Mutating an antibody Fv against a bacterial HMA domain

A histidine lodged within a CXXC motif, the hallmark of heavy-metal-associated domains, was the most distinctive residue of this binding site. The target was a bacterial HMA domain-containing protein, and the binder was an antibody Fv.

Target sequence: MTLLSVPDMSCGHCKASVTQALSALPGTATISVDLTTRQVEVAGTAAEETILAALNEIGFPAHVIAAK

Starting design: VH: QVQLVESGGNVVQPGRSLRLSCTASGFTFSDYHMHWVRQAPDKGLEWVAIIMRNKNVKFYADSVKGRFTISRDNSKDTLYLQMNSLRAEDTAVYYCAKEGYEPGSGGTFEVWGQGTTVTVSS VL: DIQMTQSPSTLSASVGDRVTITCRASQSVSINLAWYQQKPGKAPKLLIYKASSLQSGVPSRFSGSGSGTEFTLTISGLQPDDFATYYCQQIEDDITFGQGTKVEIK

Predicted structure:
Amino acid sequence: MTLLSVPDMSCGHCKASVTQALSALPGTATISVDLTTRQVEVAGTAAEETILAALNEIGFPAHVIAAK
Amino acid sequence: QVQLVESGGNVVQPGRSLRLSCTASGFTFSDYHMHWVRQAPDKGLEWVAIIMRNKNVKFYADSVKGRFTISRDNSKDTLYLQMNSLRAEDTAVYYCAKEGYEPGSGGTFEVWGQGTTVTVSS
Amino acid sequence: DIQMTQSPSTLSASVGDRVTITCRASQSVSINLAWYQQKPGKAPKLLIYKASSLQSGVPSRFSGSGSGTEFTLTISGLQPDDFATYYCQQIEDDITFGQGTKVEIK
């Protein structure tokens, strides 16, 4: 499980774009988006580097704030 | 003092194009997502488009997708709306709006311009 | 697409009254809701964001409450400056506004 900060995510369109990009990655299970905190939680086996690269590519640079 | 000033509204025939501008002052323009919101005569508010501070990321309302293009020039602190293939239902006051920066205020409009009027009629 | 419905459409009130405006969402918007005031010929003004957080510079007689599908804007002790149209806005899946509530002098 990886918790990310995504500071440019501000509304439902951003949430949809982020969710779509992460859902396309192999090994992602559950994606939870919180627009108030601008945070995303990703369950599954996708590597942190792969998650970060996918978000950067769609224009939502992120950083990891917690991982298990 | 934070200020947004729209310009470029006009009376045009259906099918024509028009470009709106919004000049910003009193804040670091390049740090904020910017929006267009419109209001038809005696009607409510309709969100039109957003351009993120990352100017490659844009979203549009379904009613304008494919016809309108939002853009920004951060060197001029200016937001634009290119409106092509205008229709009668595009008749409205067009506002530019600055998104809030407070936690939980994303997608809200803390500063608005006074609006510019677009009338599309034959 | 989440639809926002405000009630009442028009409300008549006197200076000093407590006024309550309701906004209902067709599905949950969590707390991702804002309130705006608009006077004739003027741009809207943000009053409340995150359902209940008061925007800087807005008088404390304005308050917001609710979560999920039902939200209220309350004006305690209505002032002459408060006769206006009020809109709610949801940001949960896209950006949509309620149809507005006009507060008129009785």

All structures and binding outcomes here were predicted computationally, and none was measured. Antibody residues are marked HC (heavy chain) or LC (light chain) and numbered sequentially along each chain; residues without a chain label belong to the target.

1. The first variant combined HC F59T, HC G100Y and LC I31V. In CDR-H2, HC F59 lay against target H13, C14, S17 and F60, whereas HC G100 only grazed R38 and LC I31 only grazed T36. By the score, the variant was far inferior to the starting design. The threonine reached H13 alone, and the other two positions remained marginal. Loss of the broad aromatic surface was a likely cause, although the three effects could not be separated.

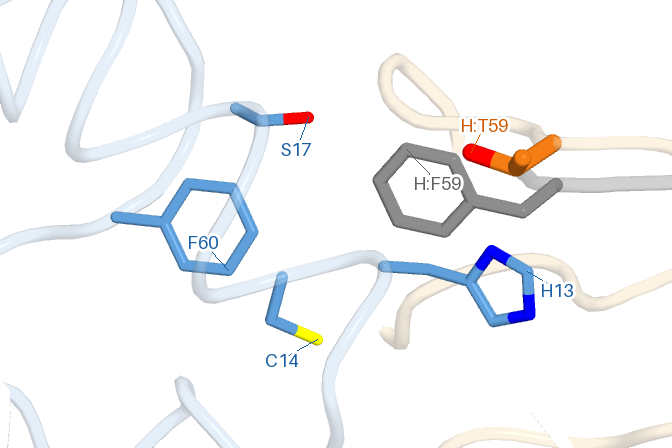
HC F59T beside target H13, C14, S17 and F60, with the old side chain gray, the new one orange and target residues blue. The close-ups each come from a single predicted structure, whose polar contacts are dashed; the text goes by what most predictions agree on, which may be fewer bonds.

2. HC V57I lengthened a CDR-H2 valine that rested on target G59 and F60. It scored as inferior, leaving the starting design in place. The isoleucine met I58 instead, suggesting that the extra carbon displaced the existing packing.

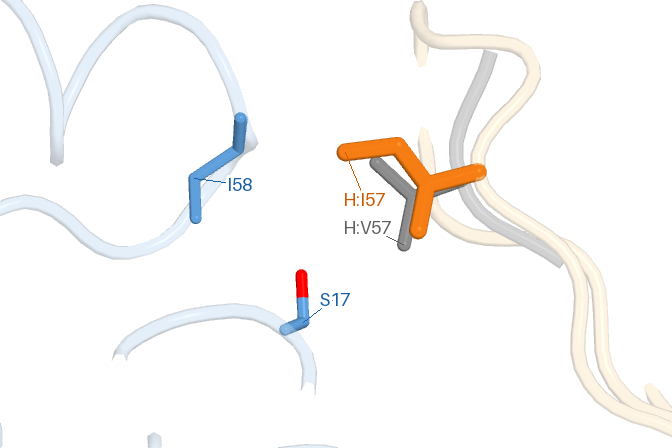
HC V57I with target S17 and I58, the old binder superimposed on the new pose.

3. HC F59I was paired with LC D93E, replacing the ring that covered H13, C14, S17 and F60 and a CDR-L3 aspartate that brushed G12 and H13. The pair was inferior to the starting design by the score. LC E93 and LC I95 gained backbone hydrogen bonds to G12 and H13, respectively, but HC I59 touched only H13. Hydrophobicity alone apparently could not replace the reach of a flat ring.

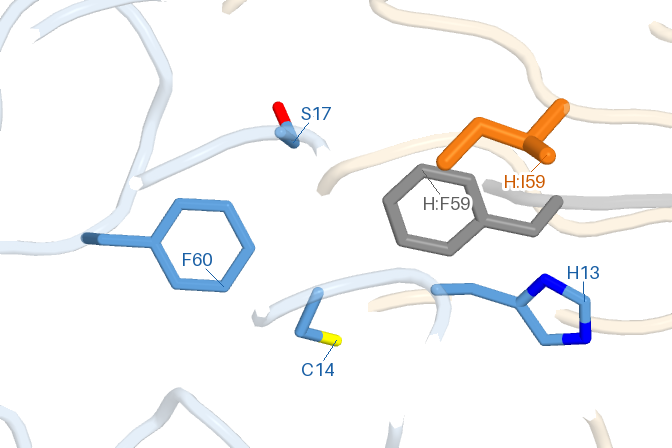
HC F59I beside target H13, C14, S17 and F60.

4. HC N54H, HC F59Y and HC E102G were introduced together. The asparagine had hydrogen-bonded to the target G59 backbone, the phenylalanine had covered the patch around H13, and the CDR-H3 glutamate had no stable partner. This variant was superior by the score and became the best design so far. HC H54 hydrogen-bonded to D8 while lying against G59 and P61. HC Y59 kept a ring on H13 and C14 and hydrogen-bonded to S17, and the HC G102 backbone bonded to R38. Each mutation brought a new polar contact, so none could be given sole credit.

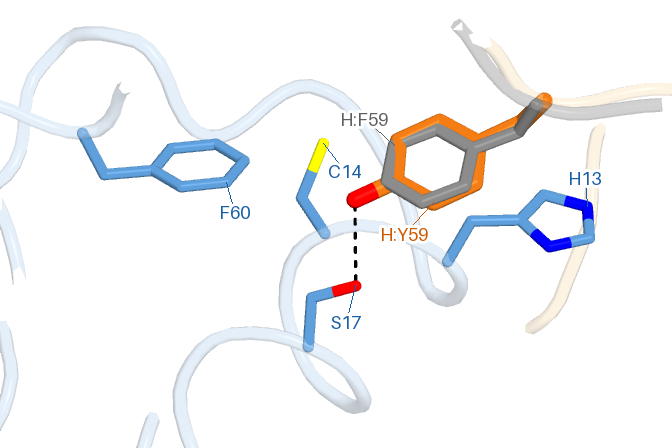
HC F59Y beside target H13, C14, S17 and F60.

5. LC I95Y enlarged a CDR-L3 residue seated against target C11. The result was inferior by the score and was dropped. Tyrosine retained C11 and added a hydrogen bond to S10, but the LC I91 backbone bond to G12, the LC E92 salt bridge to K15 and the packing of HC W47 on H13 disappeared. The larger ring probably shifted the target, costing more than the new contacts repaid.

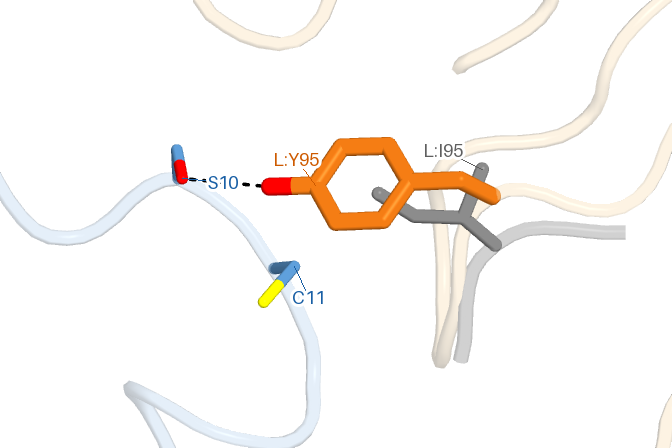
LC I95Y with target S10 and C11.

6. The next variant carried HC G107E, LC E92F and LC D94E. The glycine had skimmed target S10, the glutamate had paired with K15, and the aspartate had both packed against and hydrogen-bonded to H13. The score placed it far below the best design so far. No reliable binding pose emerged, so crowding near S10 and loss of the salt bridge remained only possible explanations.

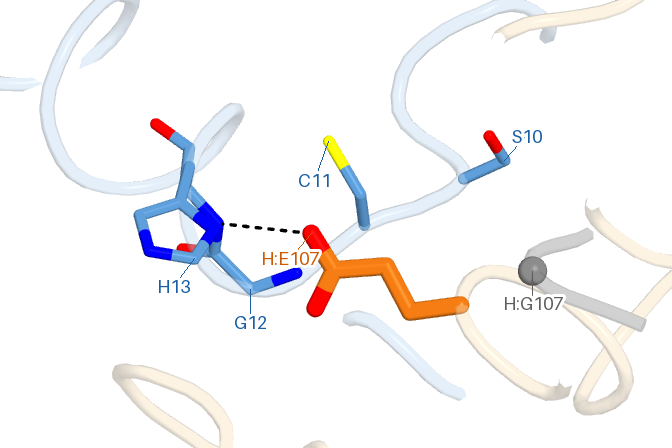
HC G107E with target S10, C11, G12 and H13.

7. HC M52L altered a CDR-H2 methionine that contacted target D8, C14 and F60. The score was essentially unchanged, and methionine was retained. Leucine gave up D8 but still covered C14 and F60, suggesting that nonpolar contact with those two was the main role of this position.

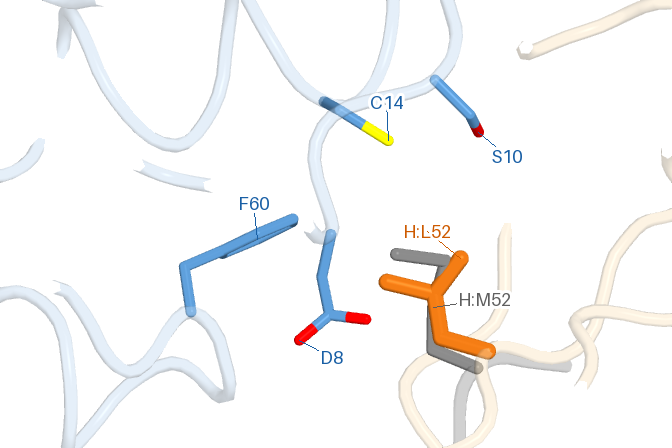
HC M52L among target D8, S10, C14 and F60.

8. HC Y59L, made alone, replaced the tyrosine that lay on H13 and C14 and bonded to S17. This variant proved far inferior by the score, and its position on the target could not be predicted with confidence. As a single mutation, it supported the inference that this patch suited an aromatic ring better than an aliphatic side chain.

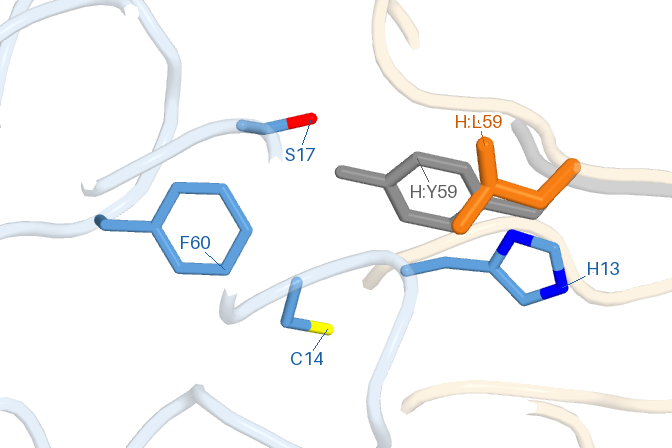
HC Y59L overlaid on the earlier design's pose, with target H13, C14, S17 and F60.

9. LC D94S changed the aspartate that leaned on and hydrogen-bonded to target H13. Serine was superior by the score and was carried forward. It preserved both interactions, while LC K50 gained packing against T36. The local contacts did not explain the gain, but a small neutral hydroxyl may have been less costly to withdraw from water than a carboxylate.

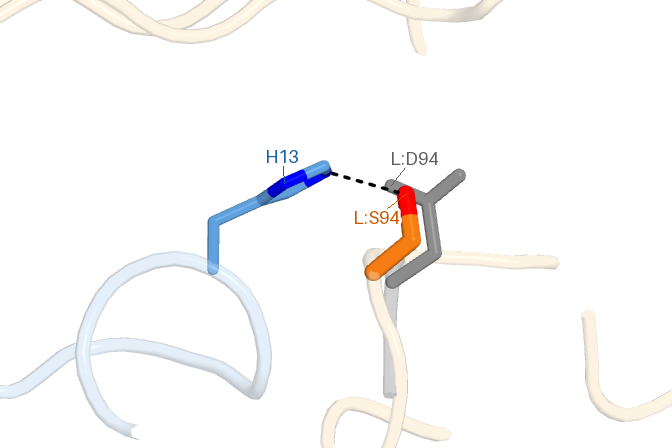
LC D94S beside target H13.

10. HC M52E, HC R53L and HC Y59F were combined in CDR-H2. The methionine had contacted D8, C14 and F60, the arginine had formed a salt bridge with D8, and the tyrosine had engaged H13, C14 and S17. The combination scored as far inferior and yielded no dependable pose. Since phenylalanine had been accommodated in the starting design, suspicion fell mainly on the other two mutations, which removed a positive charge and added a negative one near the acidic D8.

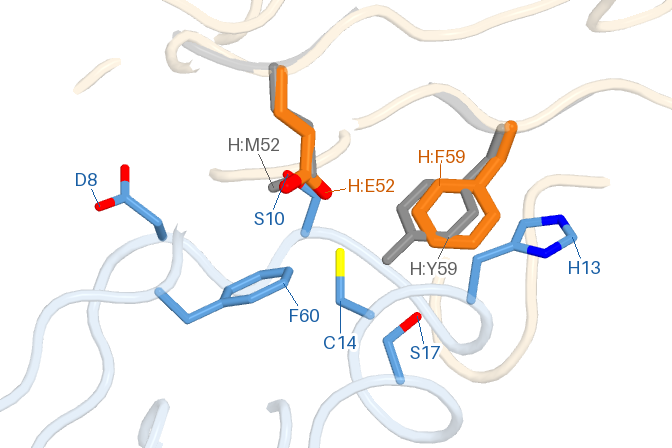
HC M52E and HC Y59F overlaid on the earlier design's pose, with target D8, S10, H13, C14, S17 and F60.

11. HC P103V and LC D93G replaced a CDR-H3 proline with no lasting target contact and an aspartate at the fringe of G12. Together they were superior by the score, giving a new best design so far. HC V103 settled against R38, and LC G93 formed a main-chain hydrogen bond with G12. Both mutations may have freed their loops to approach the target, although neither was tested alone.

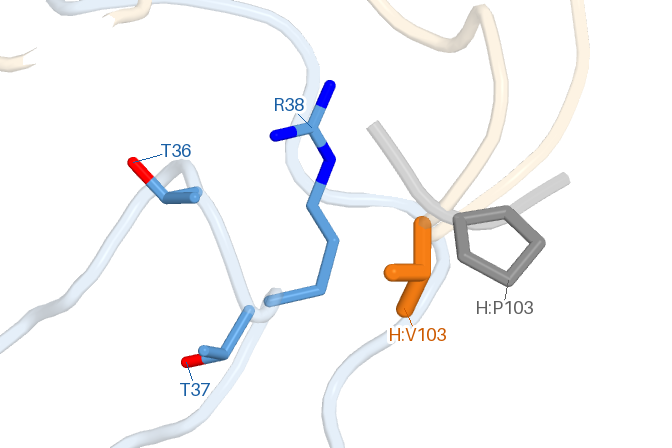
HC P103V with target T36, T37 and R38.

12. LC S94V put a branched hydrocarbon in place of the serine that touched and hydrogen-bonded to H13. By the score it was far inferior, and serine stayed. Valine still touched H13 but could not supply the hydrogen bond, and contacts from HC V103 and HC G106 to R38, and from LC I91 to C11, were lost. With aspartate and serine both faring better, the position appeared to need a polar partner for the histidine.

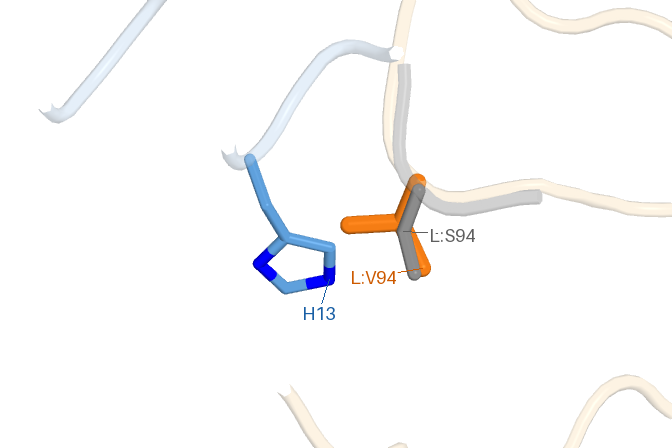
LC S94V beside target H13.

13. HC E99K, HC G107Y and LC I91L came next. HC E99 had hydrogen-bonded to S10, HC G107 had lightly touched S10 and R38, and LC I91 had rested on C11 while bonding to the G12 backbone. The variant was far inferior by the score, with no trustworthy model of the complex. Charge reversal, added bulk or altered branching could each have disturbed the fit around S10 and C11.

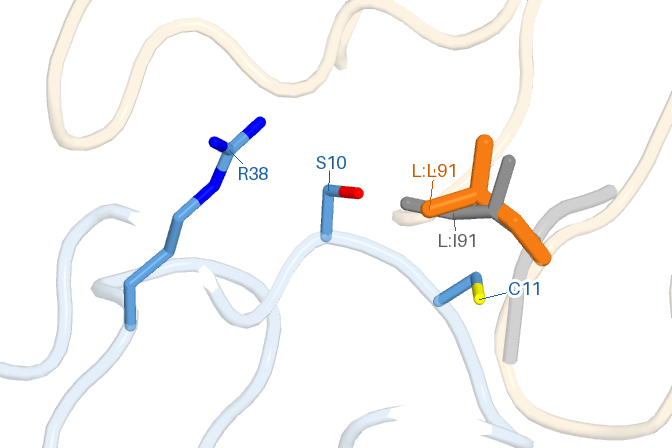
LC I91L with target S10, C11 and R38.

14. LC S30N modified a CDR-L1 serine in glancing contact with target T36. It scored about level with the best design so far and was not adopted. Asparagine made the same faint contact, as might be expected of a polar exchange at the rim of an interface.

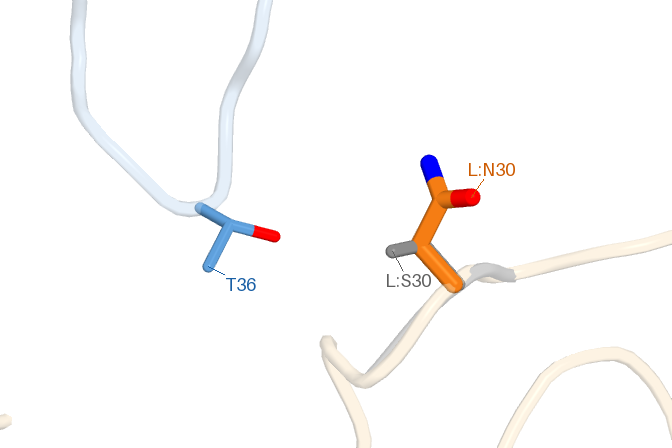
LC S30N near target T36.

15. HC G104D added an acidic side chain at a CDR-H3 position with no persistent target contact. The variant was neither superior nor inferior, so glycine was kept. Although LC S30 gained a hydrogen bond to T36, the aspartate itself found no partner and probably faced solvent.

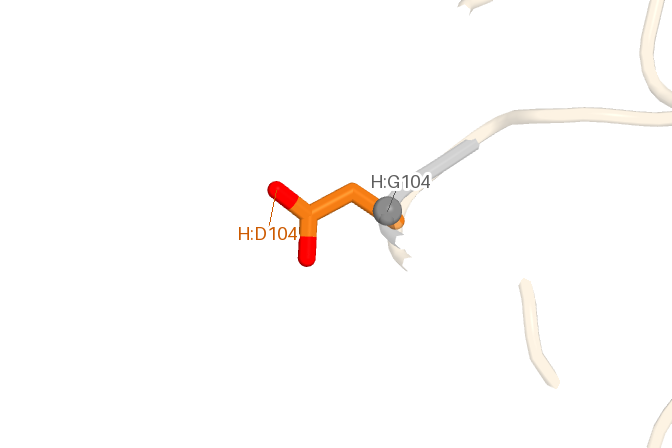
HC G104D, with no target residue near enough to be drawn.

16. HC G107D made the same substitution at the glycine that skirted S10 and R38. The score rated it far inferior, and it was discarded. Aspartate made only slight contact with S10 and C11, while HC Y59 lost C14 and LC I91 lost both C11 and its bond to G12. There seemed to be little room for a side chain here, consistent with the earlier variants containing glutamate or tyrosine at this position.

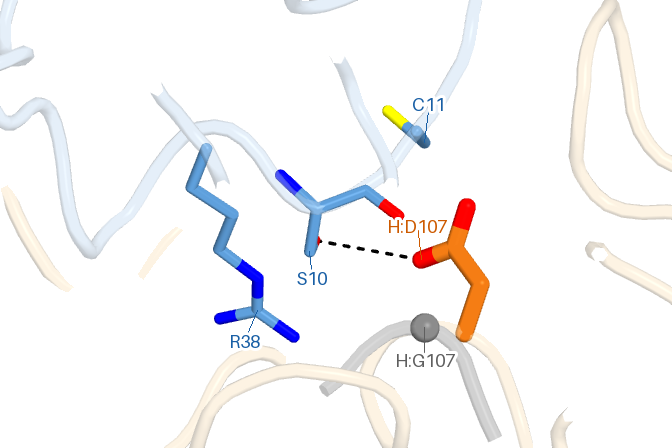
HC G107D with target S10, C11 and R38.

17. HC R53K, HC H54V and HC Y59S replaced the arginine paired with D8, the histidine spanning D8, G59 and P61, and the tyrosine on H13, C14 and S17. This variant was inferior by the score. Lysine preserved the salt bridge, but valine kept only G59 and serine scarcely reached H13. HC I50 and HC M52 gained contact with H13, apparently too little to offset the losses, though no single mutation could be blamed.

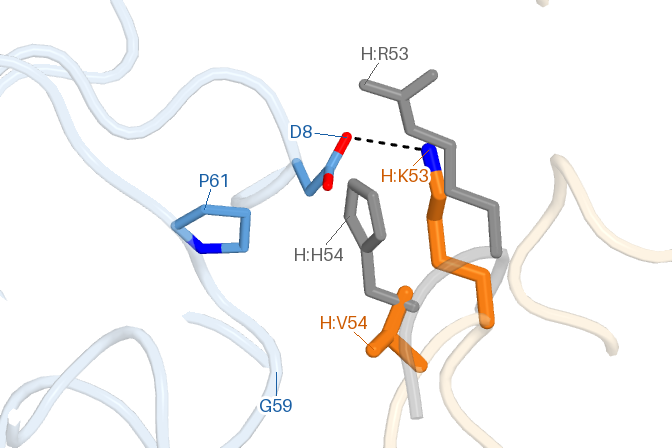
HC H54V and HC R53K with target D8, G59 and P61.

The best design overall was variant 11, which was far superior to the starting design by the score and had a confidently predicted interface. It carried HC N54H, HC F59Y, HC E102G, HC P103V, LC D93G and LC D94S.

Final design: VH: QVQLVESGGNVVQPGRSLRLSCTASGFTFSDYHMHWVRQAPDKGLEWVAIIMRHKNVKYYADSVKGRFTISRDNSKDTLYLQMNSLRAEDTAVYYCAKEGYGVGSGGTFEVWGQGTTVTVSS VL: DIQMTQSPSTLSASVGDRVTITCRASQSVSINLAWYQQKPGKAPKLLIYKASSLQSGVPSRFSGSGSGTEFTLTISGLQPDDFATYYCQQIEGSITFGQGTKVEIK

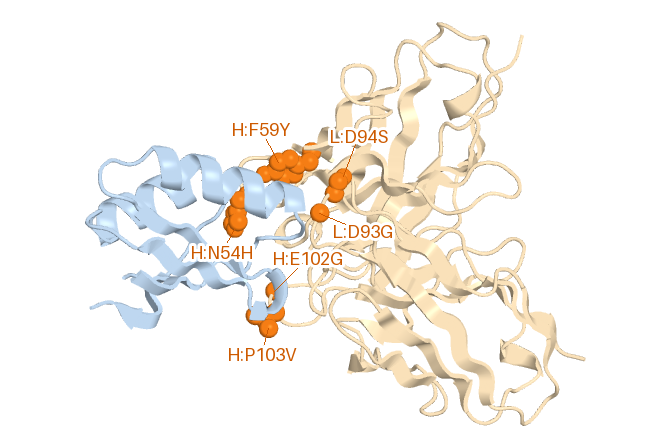
The final complex, with the target pale blue, the binder pale orange and side chains that differ from the start shown as orange spheres.

The predictions favored a binder that enclosed target H13 and its neighboring cysteines. This called for an aromatic ring at HC 59, tyrosine in the best design, and a small hydrogen-bonding residue at LC 94, preferably serine. Methionine or leucine at HC 52 covered C14 and F60, while isoleucines at LC 91 and LC 95 met C11 and the CDR-L3 backbone bonded to G12.

Around that center, the favored design matched D8 with a positive charge at HC 53 and histidine at HC 54, S10 with HC E99, K15 with LC E92, and R38 with HC V103 and the CDR-H3 backbone. These preferences were less certain because those positions were changed only in combinations. The predictions disfavored a nonaromatic residue at HC 59, valine at LC 94, extra bulk at HC 57 or LC 95, and replacement of the glycine at HC 107. Polar substitutions at the peripheral positions LC 30 and HC 104 made little difference to predicted binding.